Side-chain swaps in an antibody Fv modelled against a bacterial transcriptional regulator

The target is the bacterial anaerobic benzoate catabolism transcriptional regulator.

Target sequence: MARVTALQHFGTVIRERREELRLTQEELAGQTGFDRTYISLIERGRRNLSLLNICKFAVALRTTPSALLKGVPYGADSD

Starting Fv, numbered sequentially along each chain: VH: QVQLVESGGGVVQPGRSLRLSCAASGFTFSDYDMHWVRQAPGKGLEWVAVMSWFGFIKDYVDSVKGRFTISRDNSKNTLYLQMNRLRAEDTAVYYCARRSFKASDEMPKLSELGMDVWGQGTTVTVSS VL: DIQMTQSPSSLSASVGDRVTITCRASQGRNYPVGWYQQKPGKAPKRLIYANSKLASGVPSRFSGSGSGTEFTLTISSVQPEDFVTYYCLQVGVLRLTFGGGTKVEIK

Backbone model:
Amino acid sequence: MARVTALQHFGTVIRERREELRLTQEELAGQTGFDRTYISLIERGRRNLSLLNICKFAVALRTTPSALLKGVPYGADSD
Amino acid sequence: QVQLVESGGGVVQPGRSLRLSCAASGFTFSDYDMHWVRQAPGKGLEWVAVMSWFGFIKDYVDSVKGRFTISRDNSKNTLYLQMNRLRAEDTAVYYCARRSFKASDEMPKLSELGMDVWGQGTTVTVSS
Amino acid sequence: DIQMTQSPSSLSASVGDRVTITCRASQGRNYPVGWYQQKPGKAPKRLIYANSKLASGVPSRFSGSGSGTEFTLTISSVQPEDFVTYYCLQVGVLRLTFGGGTKVEIK
């Protein structure tokens, strides 16, 4: 069984929250200032991001950075 | 008590400017999105603008874009609406309103994000 | 942008009547709807949120229903204080859209 990475977990949290808020990727791009391709890559777990970009996601998704990061896996590879 | 108090309304000529203020008390102002809503005499409610709790996500109704600027000063618990190049159709009572989302560790559903606190309104009259 | 068409614009009723007000969204994004009451000279007051949930302190004679593009406010037995104006509000993350309003008048 393949391990879910931090980026895959975070991407799923972002996508599910965006969909709960009835936002398209384009609309979320407009609120964050990111382009849609960046959001698509993040949601698919294909792009790392900065703490400040996590904060921008949190504001646009009406939550906190801590809530977005809850349960993010971290493993032996981070040592 | 949770309270919003608008001020800065008045009578002005077309093309002039006004700045509205909305003083907040009884809650942590910096945790909330804030809105302006207006109502022309004898007409319905019209949403005008929103400002996020951090003050860098904002949006406007199309008829005021480029003329109105929403802003906030969290250190003074105050929301502002700078209204430039005023037109007769901007004549209205202007309300500020608090969105029912508090910025916290919660993820509220969109369905729960209404406007739960309103000010008394301030009247703007644009006439020659 | 999404438009909310509220109907009727006005209606007449007697105390005790059942009153129904409808809002229709121009797009089927299934955004939630709230309902607001406004007495003359006063700020609006929220009655219903999340399409059908009663706000705190609101009498149970008020109810909301609907989803998708069509939403309804019902007053099961109109009281003297209910002869005022009502607005639907479509709730987006940033933008909010009011219906045109319905004035409920005493017959």

All structures and binding outcomes described here are computed predictions, not measurements.

1. The first variant makes three swaps in the third loop of VH: A to I at position 103, D to N at 105 and M to F at 107. In the starting design, which serves as the reference, VH A103 has no lasting contact, D105 hydrogen-bonds to target T64 and S66, and M107 lies against target R17, T63, A67 and L68. Predicted binding is essentially unchanged, and the swaps are not kept. VH I103 reaches target R62, N105 retains both hydrogen bonds, and F107 adds target V13. Backbone hydrogen bonds from VH 104 to target T64 and VH 107 to target R17 disappear, so gains and losses may cancel.

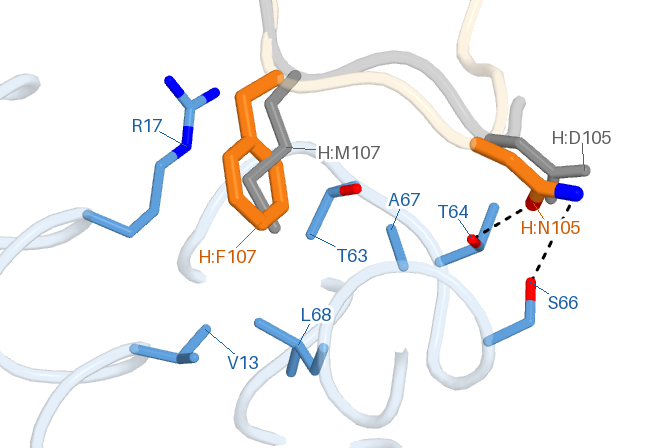
VH M to F at 107 and D to N at 105, old side chains gray and new ones orange, with target residues including V13, R17, T64 and S66 in blue. Only one of the repeated predictions is pictured each time, with dashes for its possible hydrogen bonds; a bond that most other predictions lack is treated as absent in the text.

2. VH changes from S to L at position 104 and L to F at 110, and VL from L to R at 94. The VH S104 backbone bonds to target T64, VH L110 rests on target L21 and R22, and VL L94 meets target Q31. Predicted affinity falls, and the reference stands. No reliable bound arrangement emerges, leaving the cause open.

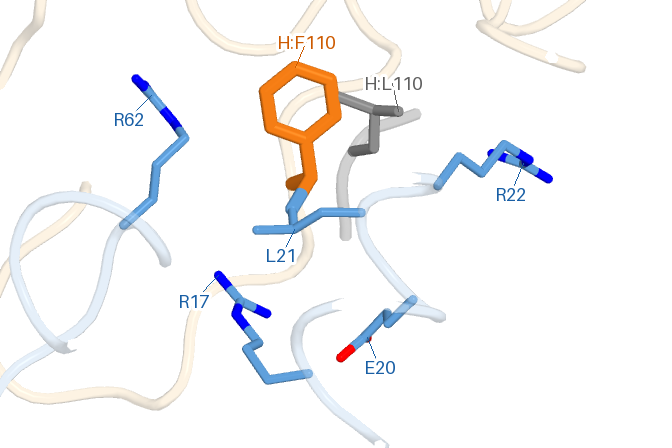
VH L to F at 110, beside target E20, L21 and R22.

3. W to Y at VH position 53 joins A to I at 103 and M to F at 107. The tryptophan touches target V59, the alanine has no regular partner, and the methionine spans target R17, T63, A67 and L68. This combination is predicted to stabilize the complex and becomes the reference. VH Y53 keeps target V59 and hydrogen-bonds to the T63 backbone. VH I103 covers target R62 and T63, and VH F107 again reaches target V13. Fuller nonpolar packing plausibly helps, but the advantage over variant 1 could come from gaining VH Y53, retaining VH D105, or both.

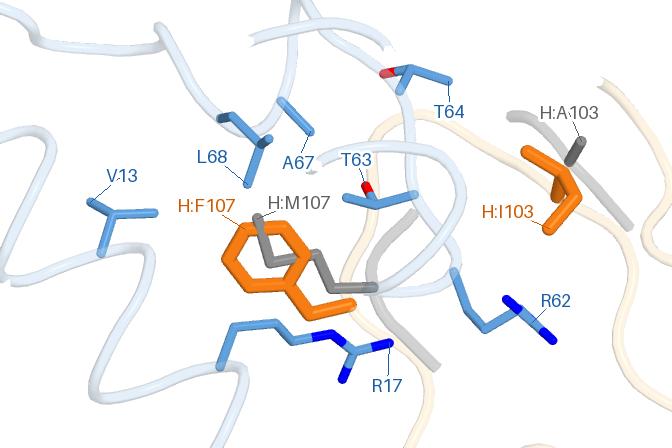
VH M to F at 107 and A to I at 103, with target V13, R17, R62 and T63.

4. In VH, the swaps are S to A at position 52, S to T at 104 and F to M at 107. S52 grazes target V59 and R62, the S104 backbone now bonds to target T63, and F107 sits among target V13, R17, T63, A67 and L68. The variant underperforms in silico and is dropped. Its placement is uncertain, though losing the aromatic ring is one possible cause.

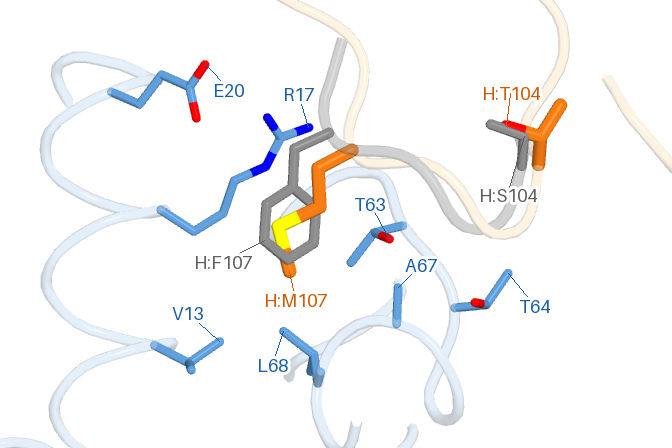
VH F to M at 107 and S to T at 104, near target V13, R17, T63 and T64.

5. This variant takes VH from F to Q at position 101, P to W at 108 and L to N at 110. F101 leans on target R62, the P108 backbone bonds to target R17, and L110 contacts target L21 and R22. Predicted binding is greatly reduced, so the reference stays. There is no dependable structure to inspect, but the swaps may both remove nonpolar packing and loosen a loop that proline restrains.

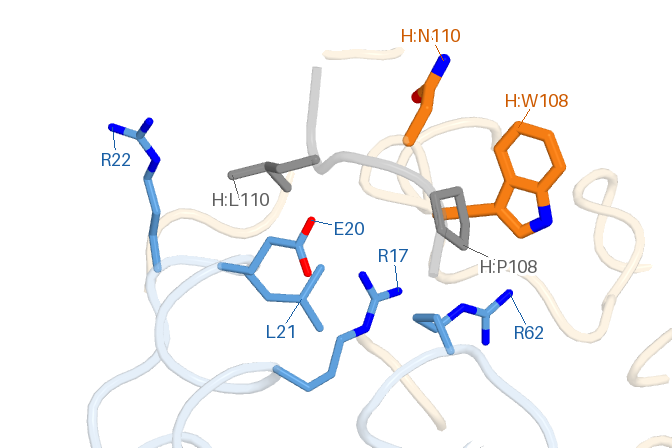
VH P to W at 108 and L to N at 110, with target R17, L21 and R22.

6. A single swap, S to K at VH position 52, replaces a residue only marginally in contact with target V59 and R62. Predicted affinity falls steeply, and serine is retained. Although the resulting contacts are unresolved, a long, positive side chain probably crowds this site or repels target R62.

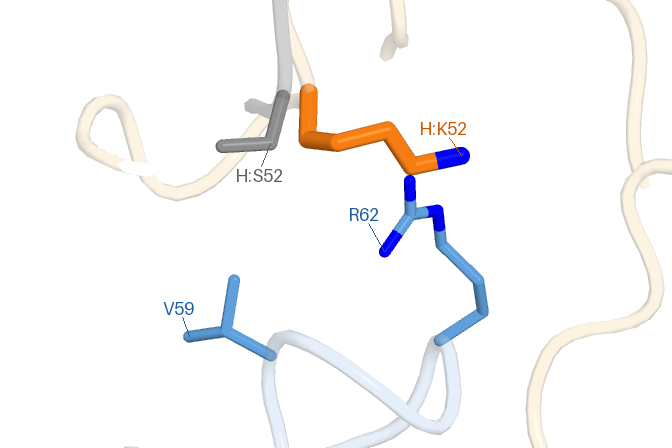
VH S to K at 52, overlaid on the reference complex beside target V59 and R62.

7. Here VH changes from I to Q at position 57, F to Q at 101 and I to F at 103. I57 lies against target Q31, V59 and A60, F101 against target R62, and I103 against target R62 and T63. The set is predicted to destabilize the complex and is not adopted. Without a trustworthy arrangement, added polarity at VH 57 or 101 cannot be separated from added bulk at 103.

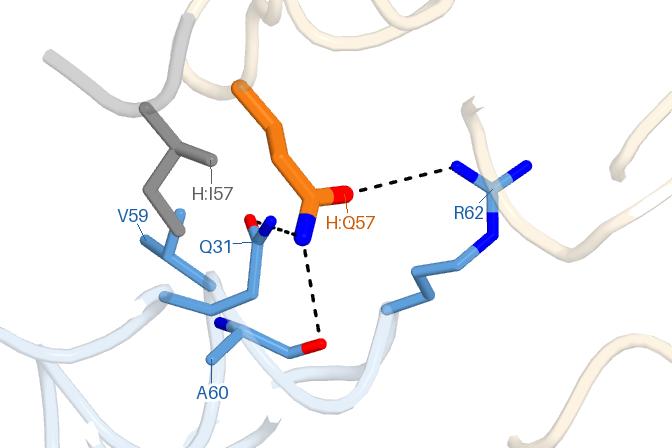
VH I to Q at 57, with target Q31, V59 and A60.

8. Y to F at VH position 53 accompanies F to N at 101 and S to P at 104. The tyrosine touches target V59, both it and the serine hydrogen-bond to target T63, and F101 meets target R62. The variant underperforms badly in silico, leaving the reference in place. Its binding mode is unclear. Phenylalanine lacks the tyrosine hydroxyl and proline lacks a backbone NH, so lost bonds to target T63 may contribute.

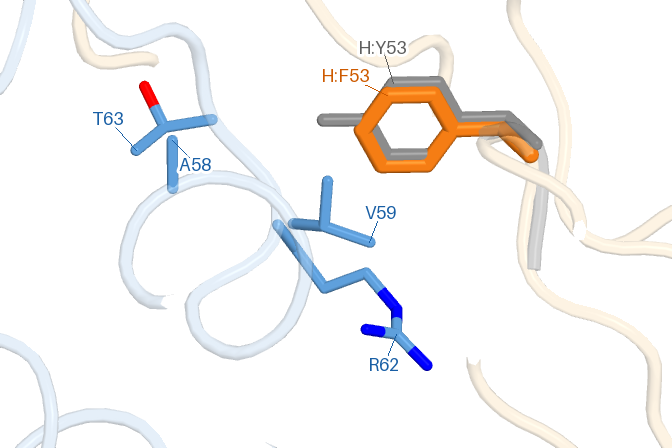
VH Y to F at 53, superimposed on the reference complex near target V59, R62 and T63.

9. The sole swap is F to L at VH position 107, where the ring contacts target V13, R17, T63, A67 and L68. Predicted binding is sharply reduced, and phenylalanine stays. The leucine variant cannot be placed reliably, but hydrophobicity alone seems insufficient. A shorter, branched side chain may fail to span these helical target residues as phenylalanine does, or as the original methionine partly did.

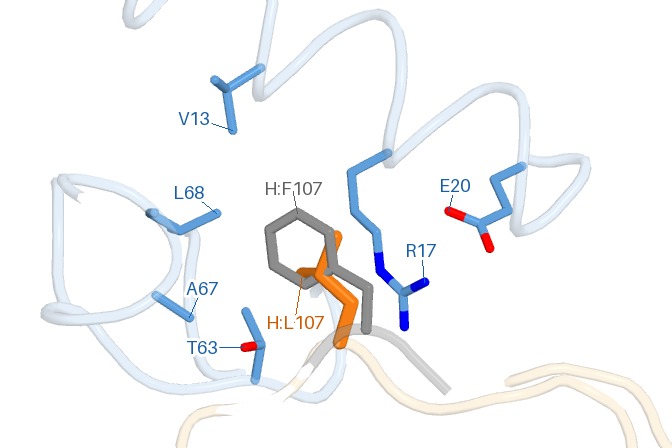
VH F to L at 107, among target V13, R17, A67 and L68.

10. VH receives D to N at position 33, I to L at 57 and L to A at 110. D33 forms a salt bridge with target R62, I57 touches target Q31, V59 and A60, and L110 covers target L21 and R22. Predicted affinity falls far below that of the reference, which is kept. No clear complex is obtained. Neutralizing the aspartate and shortening the leucine are both plausible costs, though neither is tested alone.

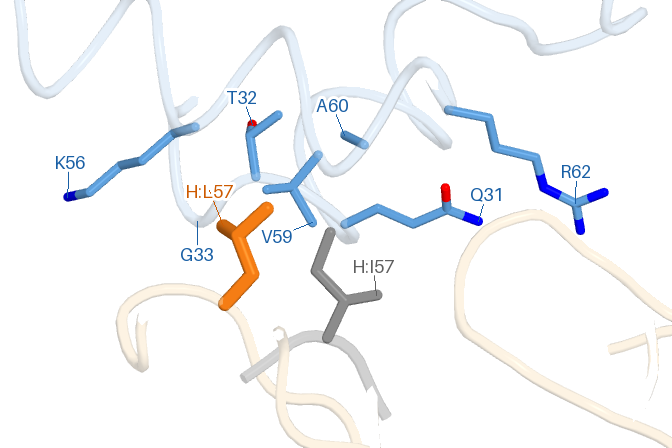
VH I to L at 57, near target Q31, K56, V59 and A60.

11. S to A at position 52 and I to A at 103 in VH are combined with Y to D at VL position 31. VH S52 skims target V59 and R62, VH I103 contacts target R62 and T63, and VL Y31 lies along target R22 and bonds to its backbone. The swaps are predicted to destabilize the complex severely and are discarded. The geometry is uncertain, but trimming two large side chains may strip packing from both target arginines.

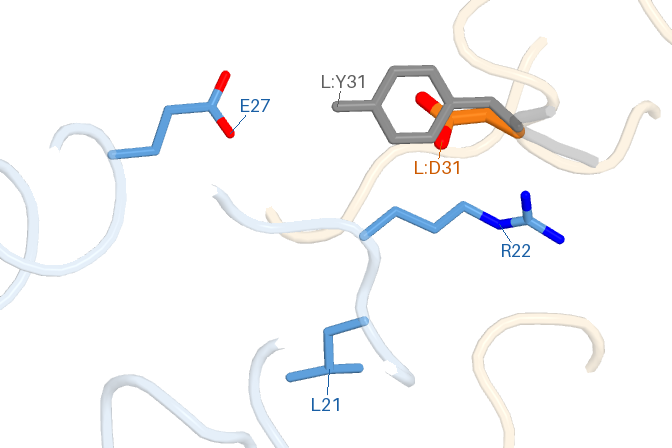
VL Y to D at 31, with target L21, R22 and E27.

12. The third loop of VH changes from F to H at position 101, S to T at 104 and F to M at 107. The old residues engage target R62, T63 and the patch around V13 and L68, respectively. Predicted binding is much reduced, and the reference holds. New contacts cannot be assigned. Variant 4 shares the swaps at 104 and 107, which casts suspicion on that pair without distinguishing between them.

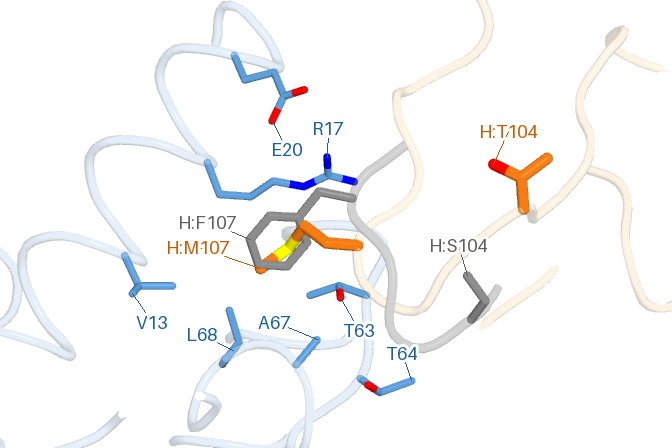
VH F to M at 107 and S to T at 104, alongside target V13, T63, T64 and L68.

13. I to Q at position 57 and E to S at 106 in VH come with Y to E at VL position 31. VH I57 rests on target Q31, V59 and A60, the VH E106 backbone bonds to target T63, and VL Y31 engages target R22. The variant heavily underperforms in silico and is set aside. It has no well-defined position on the target, but the result suggests that a negative charge at VL 31 does not make up for the packing given up.

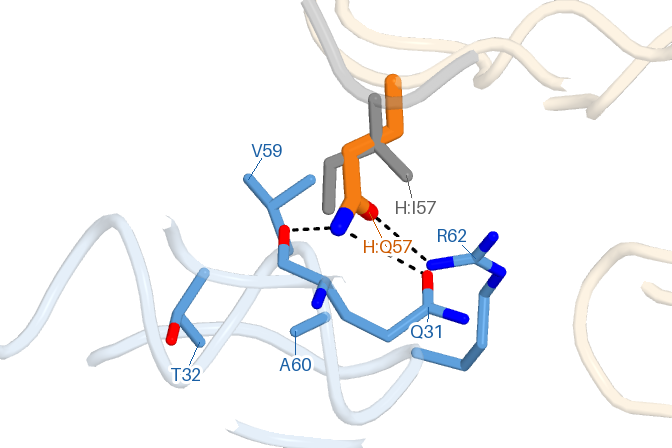
VH I to Q at 57, beside target Q31, T32, V59 and A60.

14. F to L at VH position 107 is paired with two VL swaps, Y to N at 31 and L to Y at 94. The outgoing residues contact the target patch around V13 and L68, target R22 and target Q31, respectively. Predicted affinity falls sharply, and nothing is carried forward. The structure is too uncertain to interpret. Since the VH swap is very costly alone in variant 9, little can be inferred about the VL swaps.

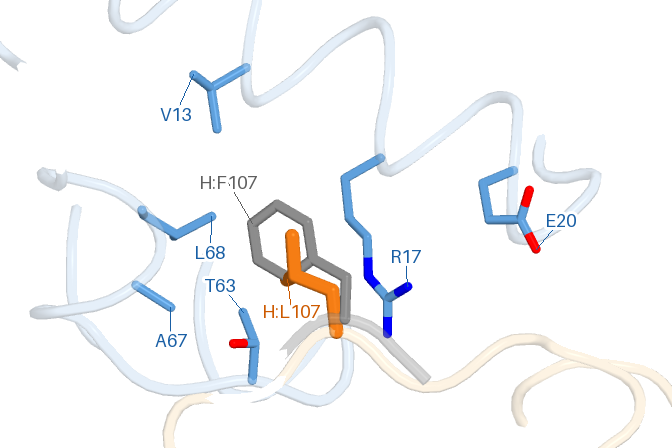
VH F to L at 107, with target V13, R17, T63 and L68.

15. L to N at VL position 94 is tested alone, replacing a side chain that lies against target Q31. Predicted binding is improved, and this variant becomes the reference. VL N94 preserves that contact and adds a hydrogen bond to target R62, which VH Y53 now also touches. A small amide probably suits this polar spot because it can accept a hydrogen bond from arginine, as a leucine side chain cannot.

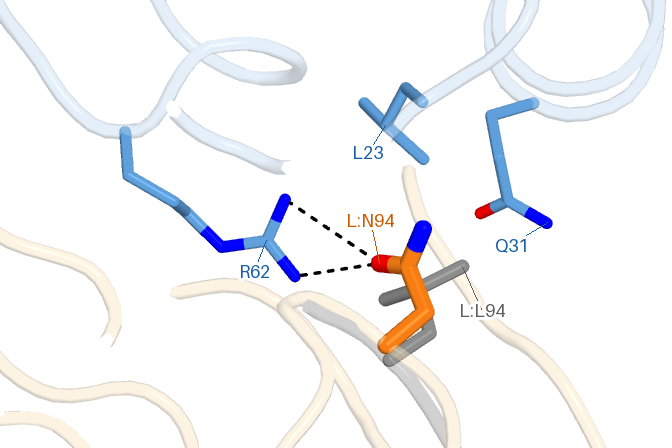
VL L to N at 94, with target L23, Q31 and R62.

16. The swap D to N at VH position 105 alters a residue that sits against target T64 and hydrogen-bonds to both T64 and S66. It is predicted to destabilize the complex strongly, so aspartate remains. No reliable contacts are available, but a carboxylate may be the better acceptor for the two target hydroxyls. Asparagine keeps those bonds in variant 1, so its cost either depends on context or is masked there by the accompanying swaps.

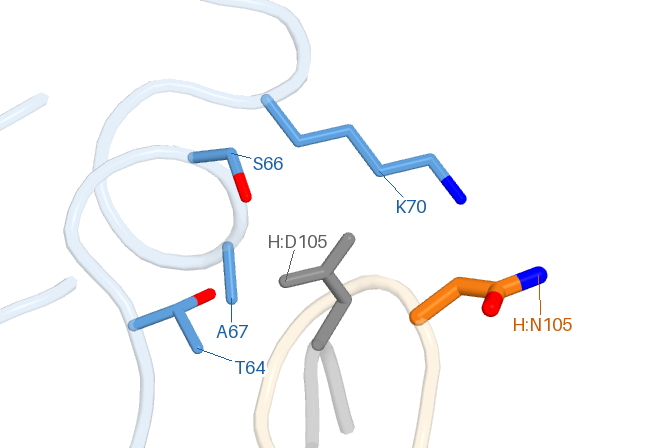
VH D to N at 105, overlaid on the reference complex near target T64 and S66.

17. N to D at VL position 30 changes a residue that only brushes target R22. Predicted binding is about the same, and the reference is retained. VL D30 gains a salt bridge and a backbone hydrogen bond with target R22. These contacts do not explain the flat result, although the cost of drawing charged groups out of water may offset them.

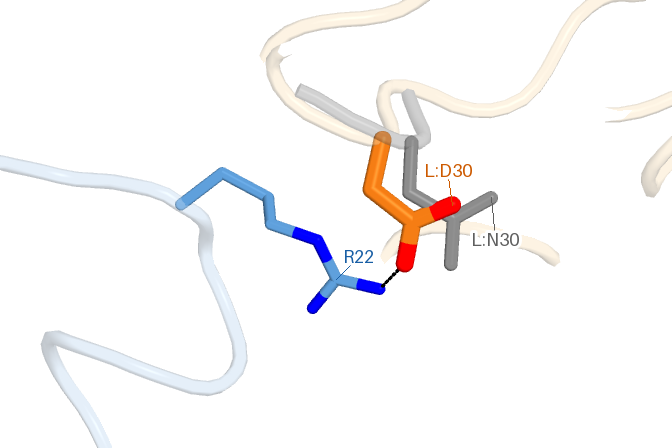
VL N to D at 30, beside target R22.

18. S to A at VH position 52 is combined with N to D at 30 and Y to L at 31 in VL. VH S52 is at the fringe of target V59 and R62, VL N30 grazes target R22, and VL Y31 lies along that arginine and bonds to its backbone. Predicted affinity rises, making this the reference. VH A52 remains marginal. VL D30 presses against target R22 with a salt bridge and a backbone hydrogen bond, while VL L31 keeps the packing but loses the tyrosine's bond. Leucine may let the aspartate settle closer, but no single swap can be credited.

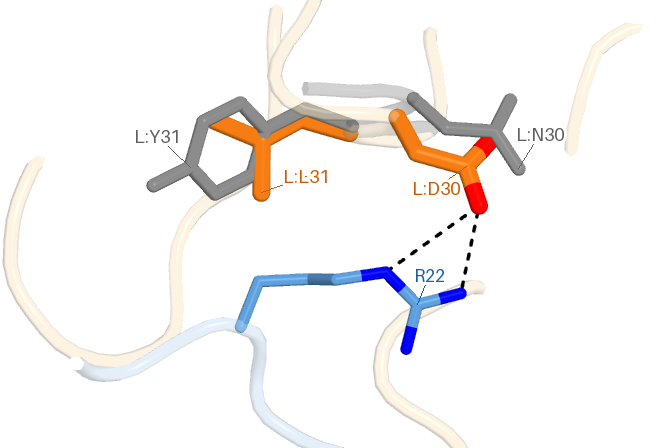
VL N to D at 30 and Y to L at 31, with target R22.

Variant 18 is the best design overall and far outperforms the start in silico, although its modelled interface is only moderately certain. It carries VH A52, Y53, I103 and F107 with VL D30, L31 and N94.

Final sequence: VH: QVQLVESGGGVVQPGRSLRLSCAASGFTFSDYDMHWVRQAPGKGLEWVAVMAYFGFIKDYVDSVKGRFTISRDNSKNTLYLQMNRLRAEDTAVYYCARRSFKISDEFPKLSELGMDVWGQGTTVTVSS VL: DIQMTQSPSSLSASVGDRVTITCRASQGRDLPVGWYQQKPGKAPKRLIYANSKLASGVPSRFSGSGSGTEFTLTISSVQPEDFVTYYCLQVGVNRLTFGGGTKVEIK

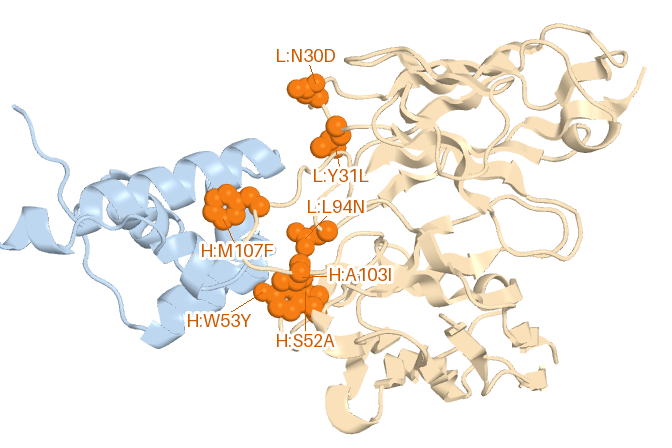
The whole final complex, with the target pale blue, the Fv pale orange and side chains that differ from the start as orange spheres.

The predictions favor a binder that surrounds target R62, with an acid at VH 33, nonpolar side chains at VH 103 and VL 93, and a small amide at VL 94. They favor phenylalanine at VH 107 for the target patch of V13, R17, T63, A67 and L68, and aspartate at VH 105 for target T64 and S66. Single swaps support the choices at VL 94, VH 105 and VH 107, whereas the others rest on contacts and combined swaps.

Around target V59, the favored design places aromatic rings at VH 53, 54 and 56 and isoleucine at VH 57, with the tyrosine at 53 also bonding to the target T63 backbone. Target R22 is met by aspartate at VL 30 and leucines at VL 31 and VH 110, while VL R29 pairs with target E27.

The predictions argue most directly against lysine at VH 52, where a small residue fits, leucine at VH 107, and asparagine at VH 105. More tentatively, they disfavor polar replacements at VH 57, 101 and 110 and acidic ones at VL 31, all of which appear only alongside other swaps.